The antibody covered a largely helical surface near the C-terminus of the target, a recombinase (possibly a single domain of it), along with the edge of a loop from earlier in the chain. This surface mixed glutamates with tyrosine, leucine and methionine side chains. The effects on binding described here may be plausible, but structures and outcomes alike were computed, not measured.

Target sequence: MKGKTRTKEEIEFQNRIAGIGCIVCLNNGVENHEVSIHHIDGRTKAGAHFKVLPLCYPHHQLKDNSKPKRWFTLHDNKAEFEREYGTQYELLEQCEGMI

Starting antibody Fv: VH: EVKLVESGGGLVKPGGSLKLSCAASGFTFSFSFMSWVRQTPEKRLEWVATINNAGSVKYSLDSVKGRFTFFRDNARNTLYLQMSSLRSEDTAMYFCSRPLTIRTPPYWGQGTLVTVSS VL: DVLMTQTPLSLPVGLGDQASISCRSSQSLVSKYGIIYLEWYLQKPGQSPKLLIYKVSNRLSGVPDRFSGSGSGTDFTLKISRVEAEDLGVYYCFQRTPNSMTFGGGTKLEIK

Predicted complex (target, then binder):
């Protein structure tokens, strides 16, 4: 099954989440609004479009050797990401409190 | 160095009003949730409110709803608590707190005393 | 509101003894994402409360490893394996759920 079409409420929620900026950068004291929406449990499960994080490309997609040695990406370094930055659901609950 | 300084406490009669302030420094106030916590003379702790980074109240103690108003001024790095219709049970030391987050340990100020007595 | 029942109210110990403090909630503290926001604080005389343990069992940086937290659902325990004089004071458990943030009543740890 392909991912579901987003409702108006889901789109509005994700726009508000994206308005936070990268939640990992923010927690490190840096404002960064160049983000994409990351789906914690993919796009197909019930409620998937509410289980999202706002992440910049370096924290979301791909480890880049030009980044500081203690910089972890969610896709390449999930265990290290969660140890260093918090679990994905902890970050989601933080974001929900910010909007 | 994180610093939270509460002020505005004092003696007030039942039914009266009082405004508390908390001056914050040493961290990015506008990124942080803030809280009010109080300790009664019996040493019970009560979490009074949590206010998010943008000023939305995410929690308030049921017994103070409708009587206490919580707000913040991010340009002045100041957290506020406006109290009205005060009761004897509101007598407490009131602490301003930056609550625990994933990346930052909690910090509590030294408190300001509110005494509600006839 | 979620009631937090803390026992004992007073706990006299000898230095070097093990101490154990119980905290029970009136309902499950498990969040919708499976996280339990249960914390332990110590208030020493003349001080504000200081966080020791967060999320049931995680020690805050600088907290000695003789402190350990455990529990699940509604039943939580703080243990001190070897009590030192600096550990004396009042211990509070604290819970956070979406509509309730409550402390236990406190346990005074004191010399026997």

Residues were numbered sequentially along each chain, not by an antibody scheme. At the start, the light chain faced the helix bearing target Y89, E90, L92, E93 and E96. The heavy chain held target G97 to I99, lay against L26 to E31, and reached E84, E90 and L91 through CDR-H3.

## Trial 1: heavy-chain K58→I

Heavy-chain K58, in CDR-H2, rested against target G97 and hydrogen-bonded to the backbone of I99. Its replacement with isoleucine scored below the starting design. I58 found no stable contact, and heavy-chain N52 lost its bond to the target G97 backbone. Lysine's reach and polar tip probably helped secure the target's C-terminus.

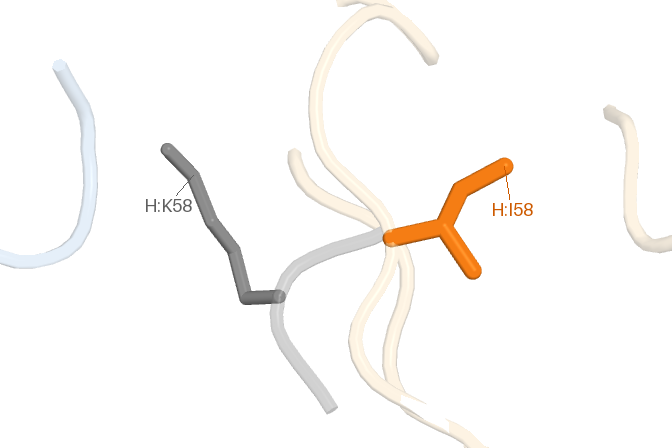
Heavy-chain K58→I, with the old binder overlaid on the new pose, the old side chain gray and the new orange; target residues, elsewhere blue, are too distant to be drawn. Throughout, dashed lines are the polar contacts of just the one model drawn; the text counts only contacts that most of the models share.

## Trial 2: heavy-chain R103→H + light-chain K32→I

Heavy-chain R103 touched target N27, hydrogen-bonded to N28 and the E84 backbone, and formed a salt bridge with E84. Light-chain K32 paired with target E96. Replacing them with histidine and isoleucine, respectively, was predicted to be harmful. H103 lay against target N27 and Y85 and bonded to the Y85 backbone, while I32 had no lasting partner. Losing charge pairs on an acidic surface was the likely cost, although neither replacement could be blamed alone.

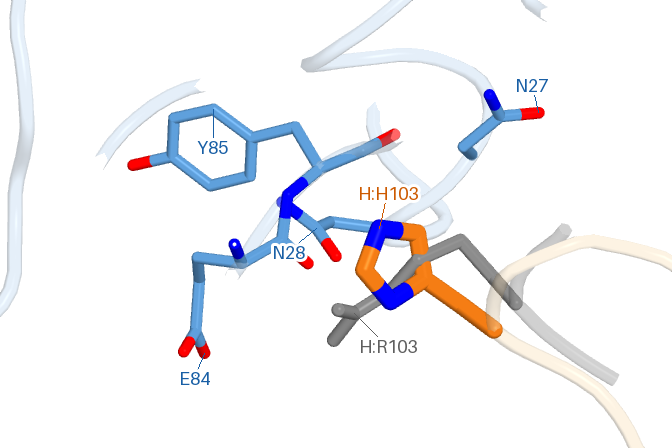
Heavy-chain R103→H with target N27, N28, E84 and Y85.

## Trial 3: heavy-chain I102→W

In CDR-H3, heavy-chain I102 sat against target E90 and L91. With tryptophan there, the design scored below the start. W102 instead contacted target Y85 and G86 and hydrogen-bonded to the backbones of E84 and Y85. The ring was probably too bulky for the original niche, and its new contacts apparently did not compensate.

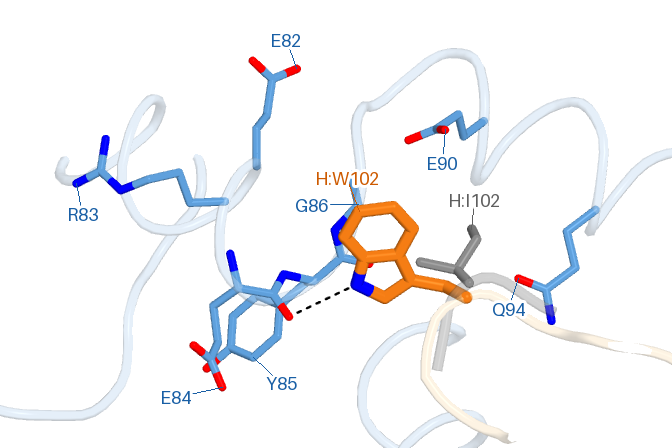
Heavy-chain I102→W with target E82 to G86, E90 and Q94.

## Trial 4: light-chain S31→W

Light-chain S31, in CDR-L1, hydrogen-bonded to target E93. Tryptophan at this position was predicted to be harmful. W31 only grazed E93, and heavy-chain K58 lost its hold on target G97 and I99. A large ring seemed a poor substitute for a compact hydrogen-bond donor beside the carboxylate.

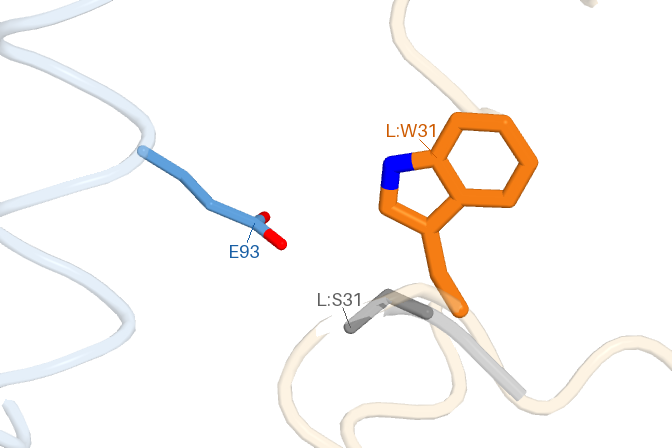
Light-chain S31→W beside target E93.

## Trial 5: light-chain Y33→K

Light-chain Y33 lay across target Y89, L92 and E93 and hydrogen-bonded to E96. The lysine variant scored far below the starting design. Its pose could not be predicted reliably, so no new contacts could be assigned. A flexible positive side chain presumably could not stand in for a broad ring tipped with a hydroxyl, even among glutamates.

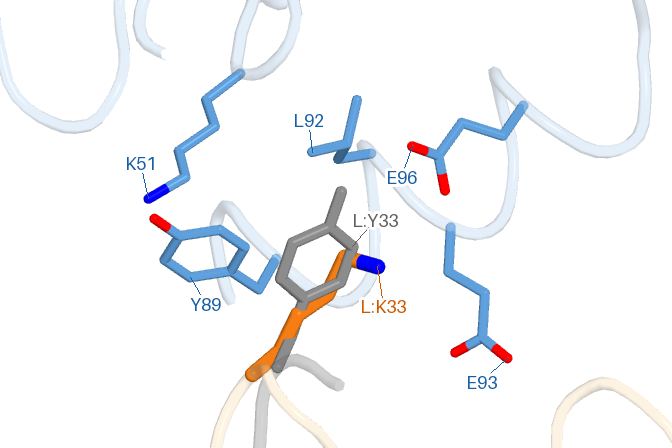
Light-chain Y33→K with target K51, Y89, L92, E93 and E96.

## Trial 6: light-chain Y37→L

Light-chain Y37 both pressed against target E93 and hydrogen-bonded to it. Replacement with leucine was predicted to be very harmful. L37 scarcely reached E93, although light-chain Y33 gained packing against target E96. Leucine's side chain cannot donate a hydrogen bond, which probably left the E93 carboxylate short of a polar partner.

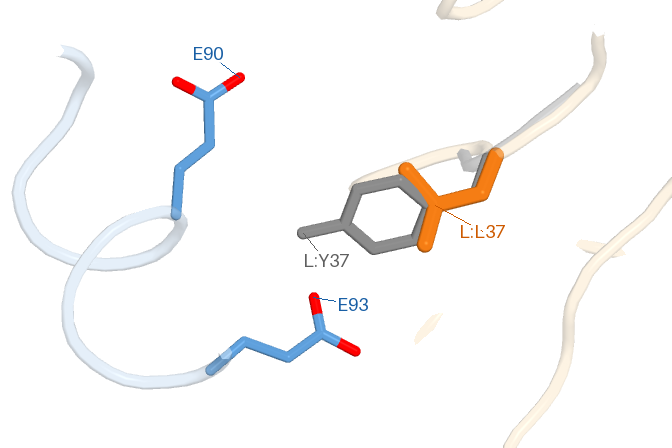
Light-chain Y37→L with target E90 and E93.

## Trial 7: light-chain S31→K + Y37→R

Light-chain S31 and Y37, both hydrogen-bonded to target E93, became lysine and arginine. Together these replacements scored far below the start. R37 formed a salt bridge with E93, but K31 made no consistent contact. Light-chain Y33 also came away from target E93, and heavy-chain K58 from target G97 and I99. The long side chains may have crowded the site despite their complementary charge, though their separate effects were not resolved.

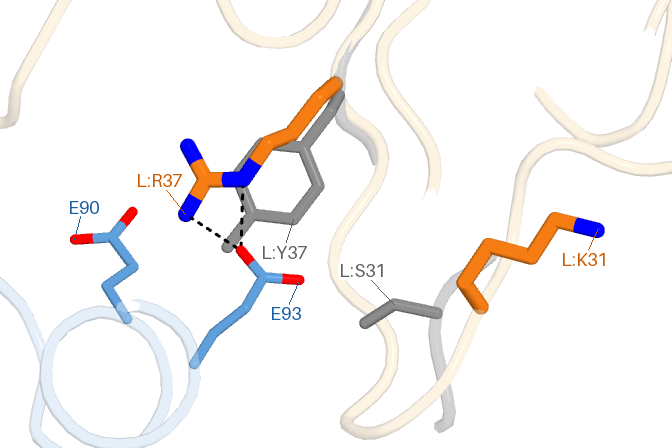
Light-chain S31→K + Y37→R with target E90 and E93.

## Trial 8: heavy-chain F33→T

Heavy-chain F33, in CDR-H1, covered target G97 and M98. Threonine in its place was predicted to be harmful. T33 had no stable contact, and heavy-chain N52 lost its bond to the target G97 backbone. Heavy-chain F31 and I102 gained contacts with target V30 and G86, respectively, but heavy-chain K58 approached the like charge of target R16. A flat ring probably suited the helix surface left open by glycine, which threonine was too short to cover.

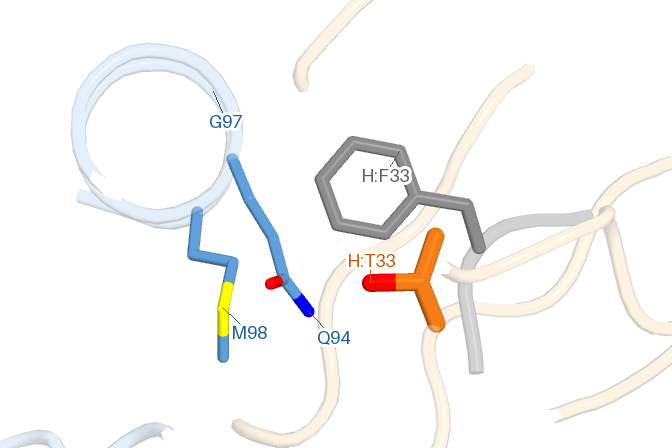
Heavy-chain F33→T with target Q94, G97 and M98.

## Trial 9: light-chain Y37→H

Histidine replaced light-chain Y37, the tyrosine that leaned on target E93 and hydrogen-bonded to it. This variant scored above the start and became the best design so far. H37 kept the hydrogen bond without the packing. Light-chain Y33 gained packing against target E96, while light-chain K55 lost its packing against target E90. Unlike leucine, histidine could still donate to E93, and its smaller size than tyrosine or arginine may have let CDR-L1 settle more comfortably.

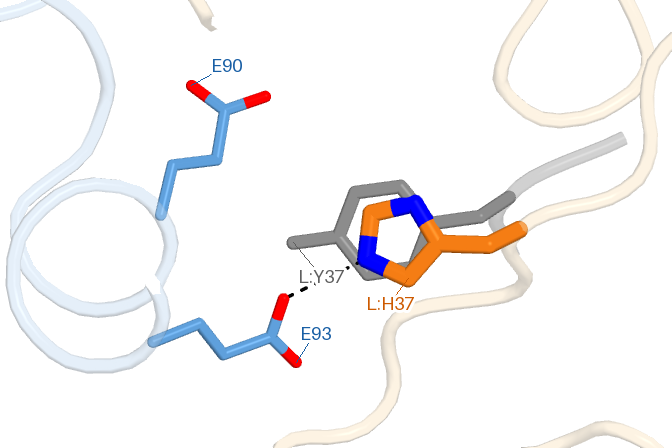
Light-chain Y37→H with target E90 and E93.

## Trial 10: heavy-chain F31→I

In the design carrying light-chain H37, heavy-chain F31 touched target L26 and G29. An isoleucine here scored below the best design so far. I31 kept both partners and added target E31. However, heavy-chain N52 lost its bond to target G97, heavy-chain K58 its packing there, and light-chain I35 its contact with target Y89. The aromatic ring may therefore have helped seat the antibody as a whole.

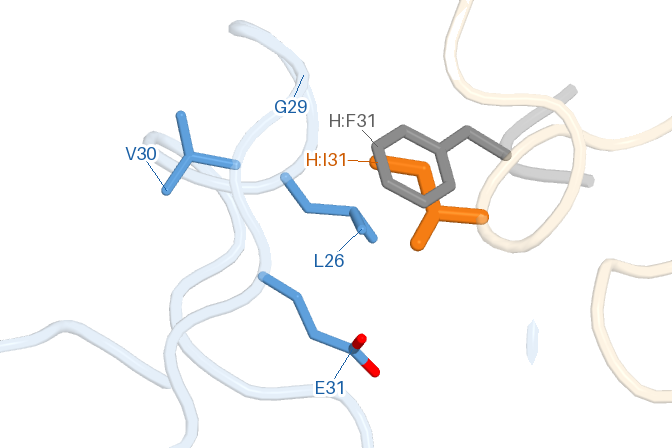
Heavy-chain F31→I with target L26, G29, V30 and E31.

## Trial 11: light-chain I35→R

Light-chain I35 nestled against target Y89 and E90. Relative to the best design so far, arginine was predicted to be harmful. The antibody adopted a different pose, in which R35 formed a salt bridge with target E96. That charge pair apparently did not make up for the original nonpolar fit.

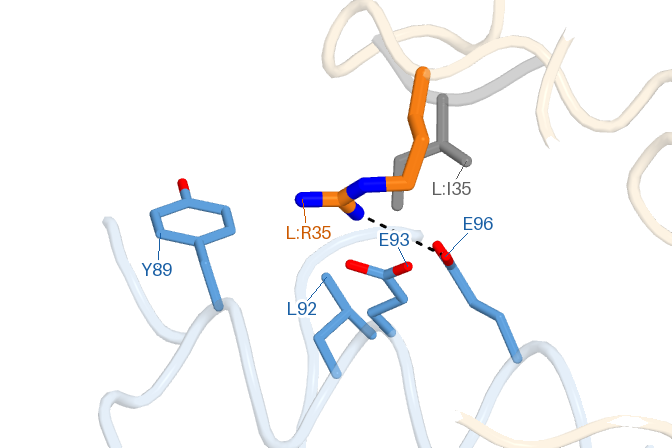
Light-chain I35→R with target Y89, L92, E93 and E96, the old binder overlaid on the new pose.

## Trial 12: light-chain Y33→F

Light-chain Y33 now contacted target Y89, L92, E93 and E96 and hydrogen-bonded to E96. Phenylalanine, which lacks only the hydroxyl, scored far below the best design so far. F33 retained the packing but not the bond. The pose shifted, with heavy-chain K58 leaving target G97 and I99 and heavy-chain F31 meeting target V30. Together with the lysine result, this suggested that the site needed a hydroxyl held in place by a ring.

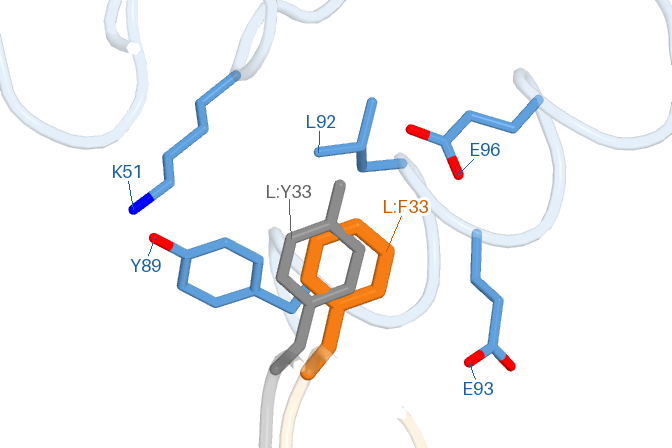
Light-chain Y33→F with target K51, Y89, L92, E93 and E96.

## Trial 13: light-chain I35→G

Glycine removed the side chain with which light-chain I35 met target Y89 and E90. The replacement was predicted to be very harmful to the best design so far. G35 made no persistent contact, and the pose moved. Lost nonpolar packing was again the likely cause, perhaps compounded by a more flexible CDR-L1.

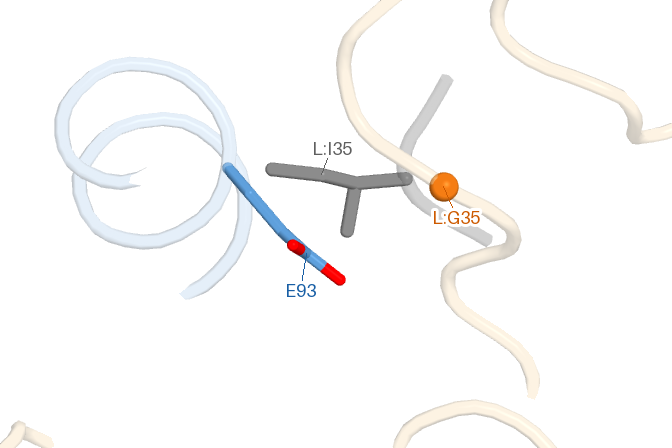
Light-chain I35→G with target E93, the old binder overlaid on the new pose.

## Trial 14: heavy-chain I102→V + light-chain S31→N

Heavy-chain I102 lay against target E90 and L91, while light-chain S31 by now only brushed target E93. With valine and asparagine in their respective places, the variant scored above the best design so far, and both were carried forward. V102 kept the same partners, N31 hydrogen-bonded to E93, and light-chain H37 gained packing against E93. Asparagine's slightly longer reach plausibly restored the bond while valine preserved the fit, but neither was tested alone.

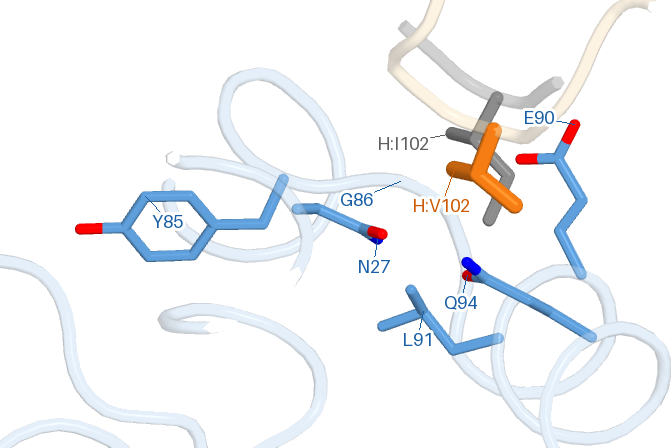
Heavy-chain I102→V with target N27, Y85, G86, E90, L91 and Q94.

## Trial 15: heavy-chain T101→I

Heavy-chain T101, in CDR-H3, had no regular contact with the target. Adding an isoleucine replacement here to the best design so far was predicted to be helpful, and it was kept. I101 rested against target Q94. Heavy-chain R103 gave up its contact with target Y85 and its bond to the E84 backbone, gaining a bond to the E82 backbone and a salt bridge with E90. The added nonpolar surface, the rearranged arginine, or both may have contributed.

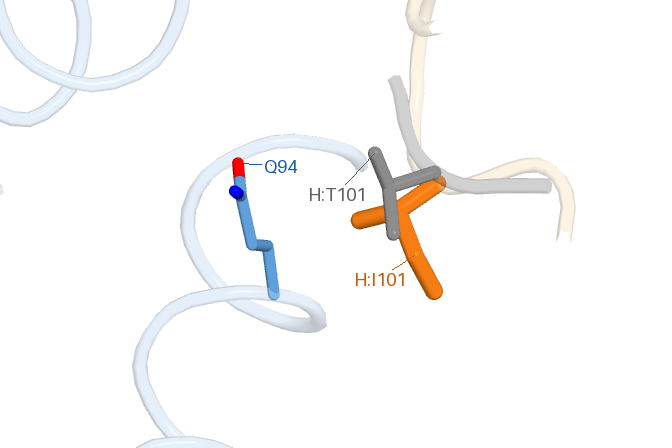
Heavy-chain T101→I beside target Q94.

## The resulting design and the target's preferences

The best design overall carried heavy-chain T101→I + I102→V and light-chain S31→N + Y37→H. It scored far above the start, and its interface was predicted with confidence.

Final sequences: VH: EVKLVESGGGLVKPGGSLKLSCAASGFTFSFSFMSWVRQTPEKRLEWVATINNAGSVKYSLDSVKGRFTFFRDNARNTLYLQMSSLRSEDTAMYFCSRPLIVRTPPYWGQGTLVTVSS VL: DVLMTQTPLSLPVGLGDQASISCRSSQSLVNKYGIIHLEWYLQKPGQSPKLLIYKVSNRLSGVPDRFSGSGSGTDFTLKISRVEAEDLGVYYCFQRTPNSMTFGGGTKLEIK

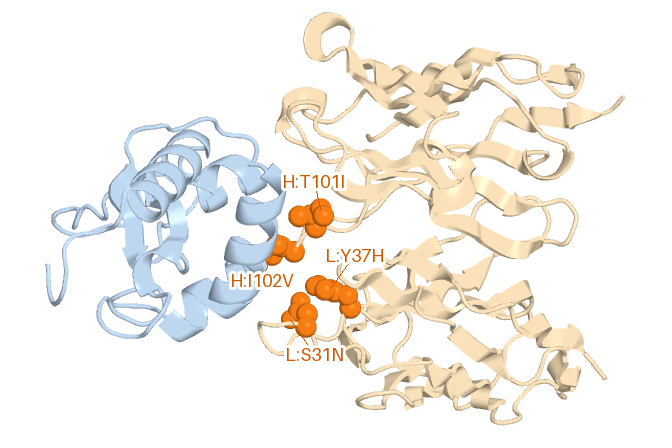
The whole final complex, with the target pale blue, the binder pale orange and the side chains that differ from the start as orange spheres.

On the light chain, the predictions favored well-placed hydrogen-bond donors facing the target's glutamates: tyrosine at 33 for E96, and asparagine at 31 and histidine at 37 for E93. They also favored a branched nonpolar residue at light-chain 35, against target Y89 and E90. Light-chain K32 and K55 supplied salt bridges to target E96 and E90, although neither was tested in isolation.

On the heavy chain, they favored aromatic rings at 31 and 33, over target L26 to E31 and G97 to M98, and lysine at 58 for the target's C-terminus. In CDR-H3, they favored branched aliphatic residues at 101 and 102 against target E90, L91 and Q94, with arginine retained at 103.

The predictions argued against tryptophan at light-chain 31 or heavy-chain 102, removal of the donors at light-chain 33 or 37, and shortening of light-chain 35 or heavy-chain 33. Acidic as this surface was, every variant that introduced lysine or arginine in place of an existing contact scored below its parent.